Minibinder mutations against a DUF4440 domain-containing protein

The target was a DUF4440 domain-containing protein from Micrococcales.

Target sequence: MADDELTGLMRSLEHRFWDAMVERDAAAAAALCDEPTMVAGASGAATIDRAMFTSMLMSDGWVLRSYEITDVVAHRVTDDVAVVAYRVHEDLEVDGEDVALDAADTSTWVRRDGTWVCALHTESILGDAYGRDRARS

Starting binder: SRLEEMERNIRNLLAGYQADPVARELQQQLLDLVRILDSGKEPTADVMERILKVLLKLAARHPELFHEGFVVAAQIANVMNQ

Computed backbone of the complex, before any changes:
Amino acid sequence: MADDELTGLMRSLEHRFWDAMVERDAAAAAALCDEPTMVAGASGAATIDRAMFTSMLMSDGWVLRSYEITDVVAHRVTDDVAVVAYRVHEDLEVDGEDVALDAADTSTWVRRDGTWVCALHTESILGDAYGRDRARS
Amino acid sequence: SRLEEMERNIRNLLAGYQADPVARELQQQLLDLVRILDSGKEPTADVMERILKVLLKLAARHPELFHEGFVVAAQIANVMNQ
Repeated sequence: MADDELTGLMRSLEHRFWDAMVERDAAAAAALCDEPTMVAGASGAATIDRAMFTSMLMSDGWVLRSYEITDVVAHRVTDDVAVVAYRVHEDLEVDGEDVALDAADTSTWVRRDGTWVCALHTESILGDAYGRDRARS
Repeated sequence: SRLEEMERNIRNLLAGYQADPVARELQQQLLDLVRILDSGKEPTADVMERILKVLLKLAARHPELFHEGFVVAAQIANVMNQ
């Protein structure tokens, strides 16, 4: 598969996930996850199954209003395994107030029985090495 | 232990959010957990479920914590299922 075609595919998979978040469709977002999937960050790593992922996404108090994915880079590891990295800008509402943030995200996508699912996701907040001194809006 | 690592991860996540009353609630839940561990006992499922619920509530209030909150919440859930 040509690199442009792979990048287009990975972009579309990420848009499906982020669109599900905008629509607050936790089931659609969870269906894009491998079973189990993995998350990792500054606090370490863990696996999470789809039921727990769905439960965590149903929390109240926030709305993702829109997002913009840029700087997509994709790398095919095998015919059935690809990695993608990108920058995402998020516009949210938290407790009635507008909040924006920028992050660098990665995903590992695996194809199982003709369907791509995310096996690992990471996110790093941009502009602050620790992510904790950002002024609130 | 996994419980000690989990407690440390939650404490580190709270460090920038002390003015938020949800973070103070979570800090109180952590103090209760530490008391249980110091007595040589295992926390109950109810204790762990309260911590998980308050952690997710805190993460929802602070979008920059959402991913890290998921990581720690998954760690809690994995401890609960041992």

All complex structures and effects on binding described here were predicted by computation, not measured.

1. H67E + E68D was predicted to diminish binding greatly relative to the starting design. Binder H67 had rested against target V39 and H121 to E123 and hydrogen-bonded to the A40 backbone, while E68 had bonded to target A42 and S43. The variant could not be placed reliably. A new negative charge near target E123, or aspartate's shorter reach, may have been responsible.

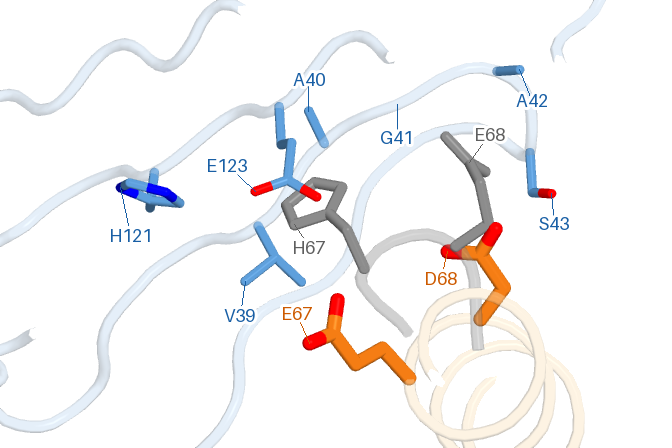
H67E + E68D overlaid on the earlier pose near target V39 to S43, H121 and E123, with old side chains gray, new ones orange and target residues blue. Dashes in these pictures mark polar contacts in a single prediction; a bond that most other predictions lack is treated as absent in the text.

2. With F70Y, predicted affinity was lower than that of the current lead, still the starting design. In helix 4, F70 had packed against target M56 and L57. Tyrosine kept only M56, and binder N78 lost its hydrogen bond to the target T47 backbone. A hydroxyl probably suited this nonpolar patch poorly.

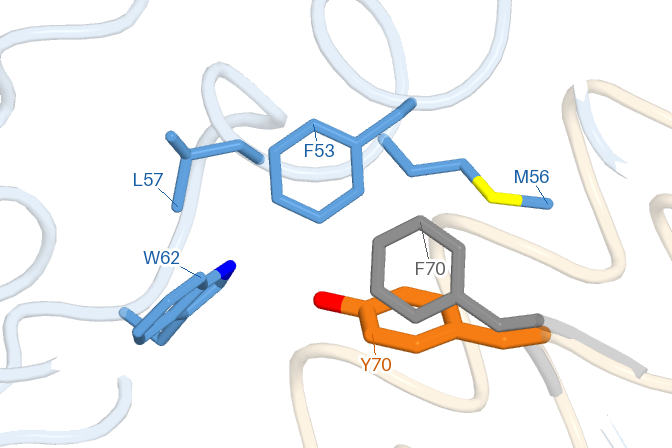
F70Y beside target F53, M56, L57 and W62.

3. N9T + E68M made the design much less likely to bind, by the model. Both original side chains had hydrogen-bonded to the target loop at S43, and the variant had no dependable pose. Methionine cannot reproduce glutamate's bonding, a plausible cause, although neither mutation was tested alone.

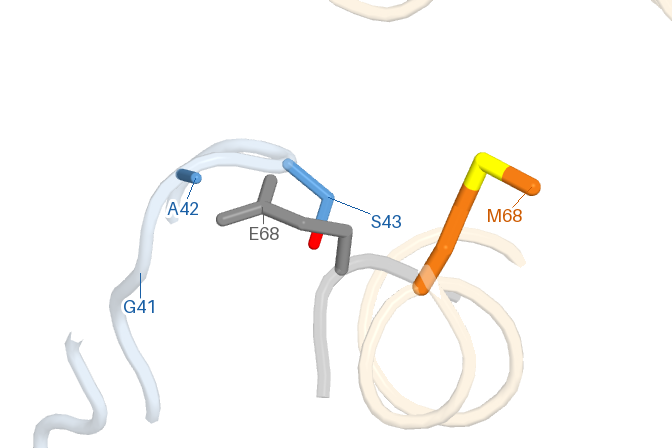
E68M beside target G41, A42 and S43.

4. For A73Y + A74K, predicted affinity fell sharply. The two alanines had sat against target M56 and I48, respectively, and the model found no convincing arrangement for their replacements. Added bulk, or a charge beside isoleucine, may have kept helix 4 from lying close.

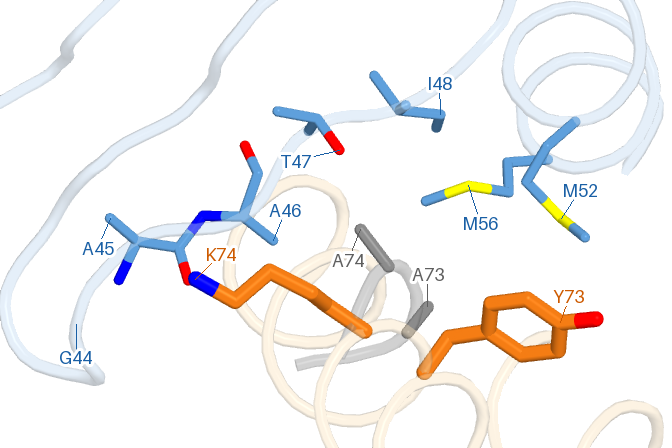
A73Y + A74K overlaid on the earlier pose near target G44 to I48, M52 and M56.

5. A15R left predicted affinity essentially unchanged and was not kept. This binder loop position had made no stable contact, and arginine only grazed target R132, apparently too peripheral an encounter to matter.

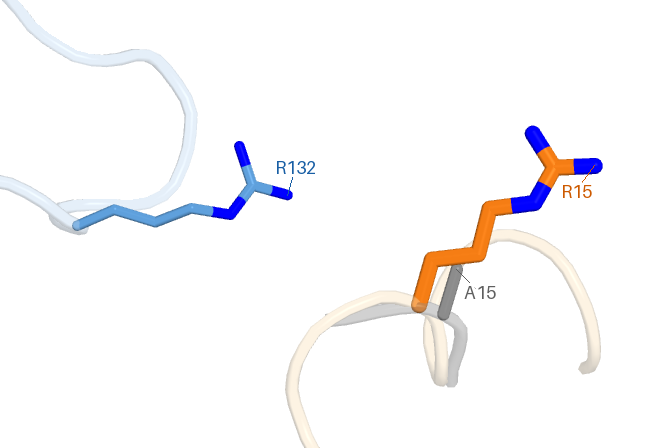
A15R near target R132.

6. V22I + H67Y was predicted to boost binding greatly and became the current lead. Binder position 22 made no lasting target contact with either side chain. Y67 gave up packing on target V39 but lay against A40, T122 and E123, and hydrogen-bonded to the backbones of both A40 and H121. Elsewhere, binder L56 gained packing on target W62 and V94, and Q75 gained a bond to target S43 as E68 lost its bonds there. Tyrosine's longer reach to the backbone was the likelier explanation, though a contribution from I22 could not be excluded.

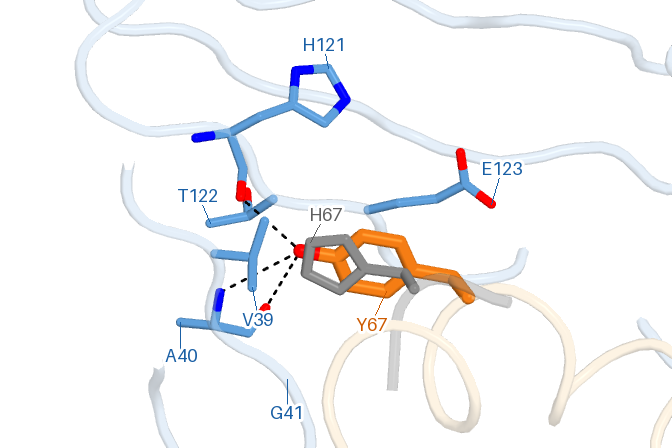
H67Y among target V39 to G41 and H121 to E123.

7. R61M + V72P was far less likely to bind than the new lead, by the model. Binder R61 and V72 had only brushed target R132 and S43, respectively, yet the variant had no reliable pose. Proline lacks the backbone NH that a helix needs, so distortion of helix 4 was a more plausible cause than lost contacts.

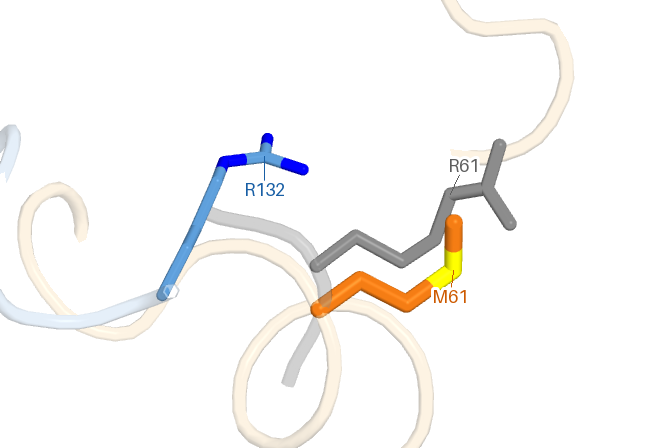
R61M overlaid on the earlier pose near target R132.

8. F66Y + A74V gave a much lower predicted affinity. F66 had nestled against target W62, L92 and V94, whereas tyrosine retained only W62. V74 reached beyond target I48 to A46, M52 and M56, but binder Q75 lost a bond to target S43 and N78 lost its packing on A46. The hydroxyl may have disturbed a hydrophobic site, or valine may have wedged the helix outward.

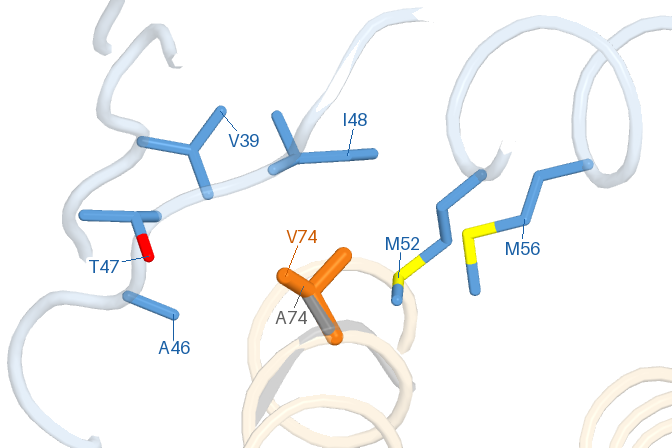
A74V beside target V39, A46 to I48, M52 and M56.

9. F70M was predicted to diminish binding severely. Methionine kept the contacts that F70 made in this lead, with target I48, F53 and M56, and added V39. However, the binder shifted: its L56 left target G61 and W62 for M56, and its R61 formed a salt bridge with target D95. The flat, rigid phenyl ring had perhaps held the binder in register.

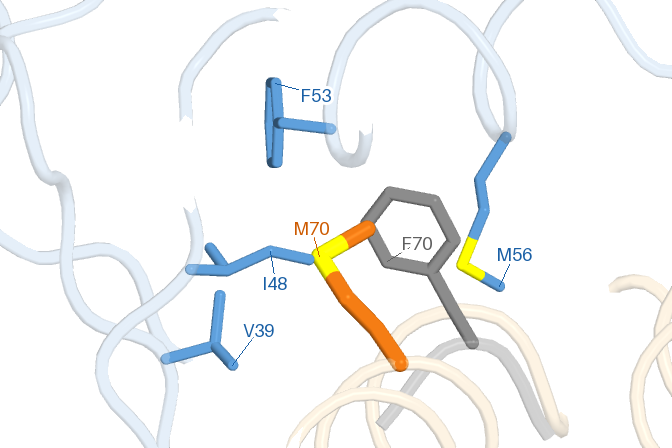
F70M among target V39, I48, F53 and M56.

10. Under F70L + Q75N, predicted affinity again dropped steeply. Leucine added target V39 and M52 to the ring's contacts, but the shorter N75 lost glutamine's hydrogen bonds to target S43 and only skimmed A45 and A46. The binder moved, taking its L56 off target G61, W62 and V94. As in round 9, a nonaromatic residue at 70 accompanied a displaced pose, though N75 may also have contributed.

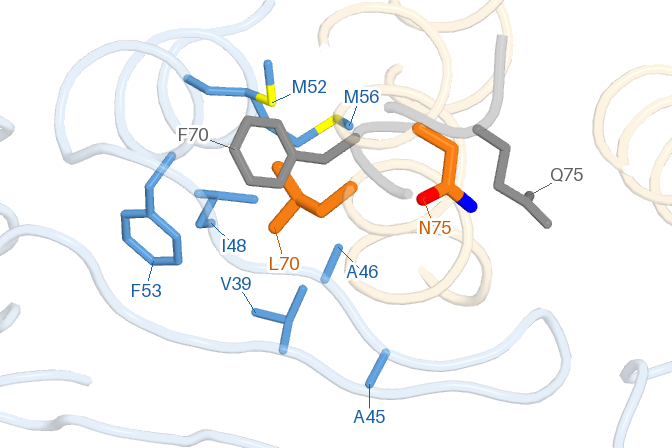
F70L + Q75N near target V39, A45, A46, I48, M52, F53 and M56, with the old binder overlaid on the new pose.

11. V72I + A74N left the design much less likely to bind, by the model, and its placement was uncertain. V72 had been marginal, near target S43, whereas A74 had packed on target I48. A larger, polar residue against isoleucine was the more obvious suspect. Rounds 4 and 8 had also enlarged position 74, though always alongside another mutation.

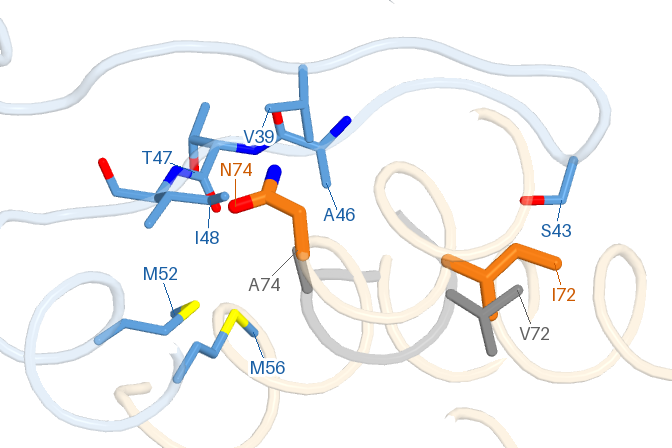
V72I + A74N overlaid on the earlier pose near target V39, S43, A46 to I48, M52 and M56.

12. R35E + L52M raised predicted affinity, and both mutations passed into the current lead. Binder position 35, in helix 2, had no persistent target contact before or after. In helix 3, binder M52 kept leucine's faint touch on target S59 and added another on M56. Such slight contacts did not explain the gain.

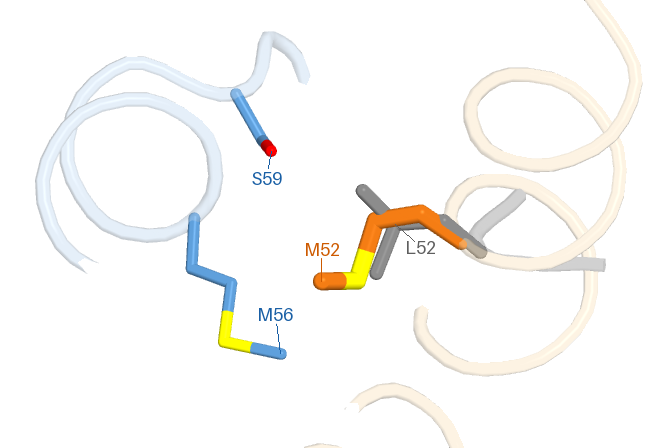
Binder L52M near target M56 and S59.

13. V71F + Q75D was predicted to diminish binding heavily, and no trustworthy pose emerged. V71 had fitted against target V39 to G41, and Q75 had hydrogen-bonded to target S43. Phenylalanine may have crowded that stretch, while aspartate is shorter than glutamine and lacks its hydrogen-bond donor.

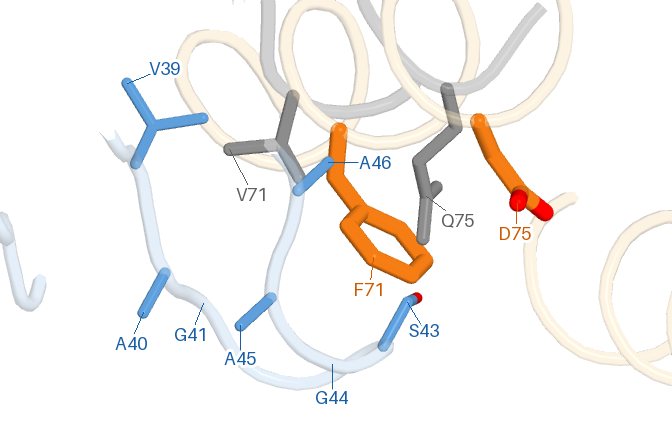
V71F + Q75D beside target V39 to A46.

14. N9I made the design more likely to bind, by the model, and was carried forward. In helix 1, N9 had by then only grazed target S43, and isoleucine made no consistent contact. Binder E68 regained its bonds to the S43 backbone and side chain, and Q75 traded its bond to that side chain for one to the target A45 backbone. Binder L13 and V71 each lost some packing. The benefit seemed indirect, perhaps through helix 4 settling against the target loop.

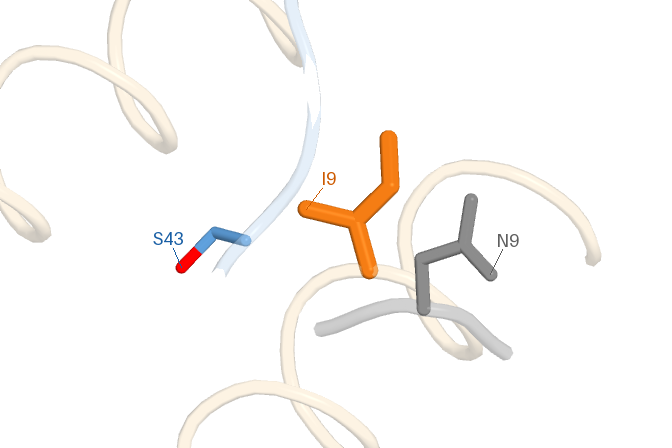
N9I near target S43.

15. With M52A + F70M, predicted affinity was far lower. Binder M52 had only brushed target S59, while F70 had packed on target M56 and W62. The model could not settle on a pose. Since F70M alone had been very unfavorable in round 9, losing the ring was probably the main cause.

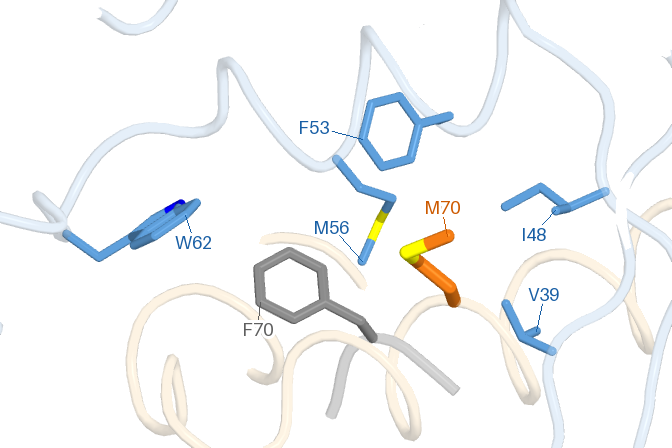
F70M near target V39, I48, F53, M56 and W62.

16. A60R made no appreciable difference to predicted binding and was not adopted. Arginine preserved alanine's packing on target V94 and E97 and added a salt bridge to D95. Competition from water and the cost of ordering a long side chain may have offset that attraction.

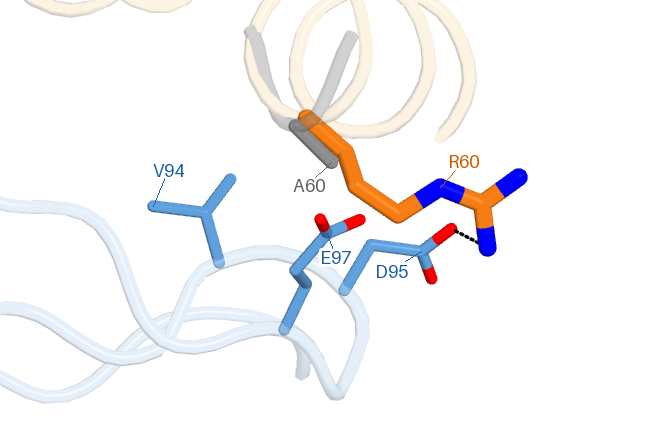
A60R beside target V94, D95 and E97.

The best design was the lead from round 14, carrying N9I + V22I + R35E + L52M + H67Y. Its interface was modelled with confidence, and its predicted affinity was far higher than at the start.

Final binder: SRLEEMERIIRNLLAGYQADPIARELQQQLLDLVEILDSGKEPTADVMERIMKVLLKLAARHPELFYEGFVVAAQIANVMNQ

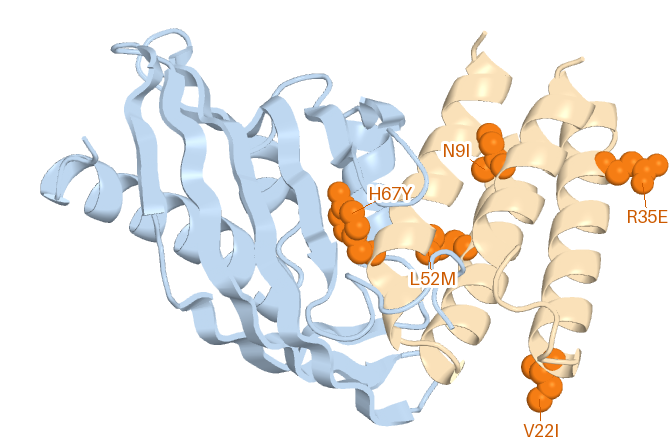
The final complex, with the target pale blue, the binder pale orange and side chains that differ from the start as orange spheres.

Overall, the predictions favored an interface carried by binder helix 4, with L56 of helix 3 against target G61, W62 and V94. The target's hydrophobic surface appeared to want phenylalanine at binder 70, against M56 and W62, and at 66, against W62, L92, V94 and L101. Its polar groups were best met by binder Y67 at the A40 and H121 backbones, E68 at A42 and S43, Q75 at S43 and A45, and N78 at T47. Compact nonpolar residues suited the close approaches, with binder V71 on target V39 and A74 on I48, and isoleucine was preferred to asparagine at binder 9.

The predictions argued against replacing F70 and, less firmly because those mutations came in pairs, against enlarging 71, 73 or 74, adding a hydroxyl at 66, shortening 68 or 75, or placing proline within helix 4. Extra contacts and peripheral arginines did not by themselves improve predicted binding.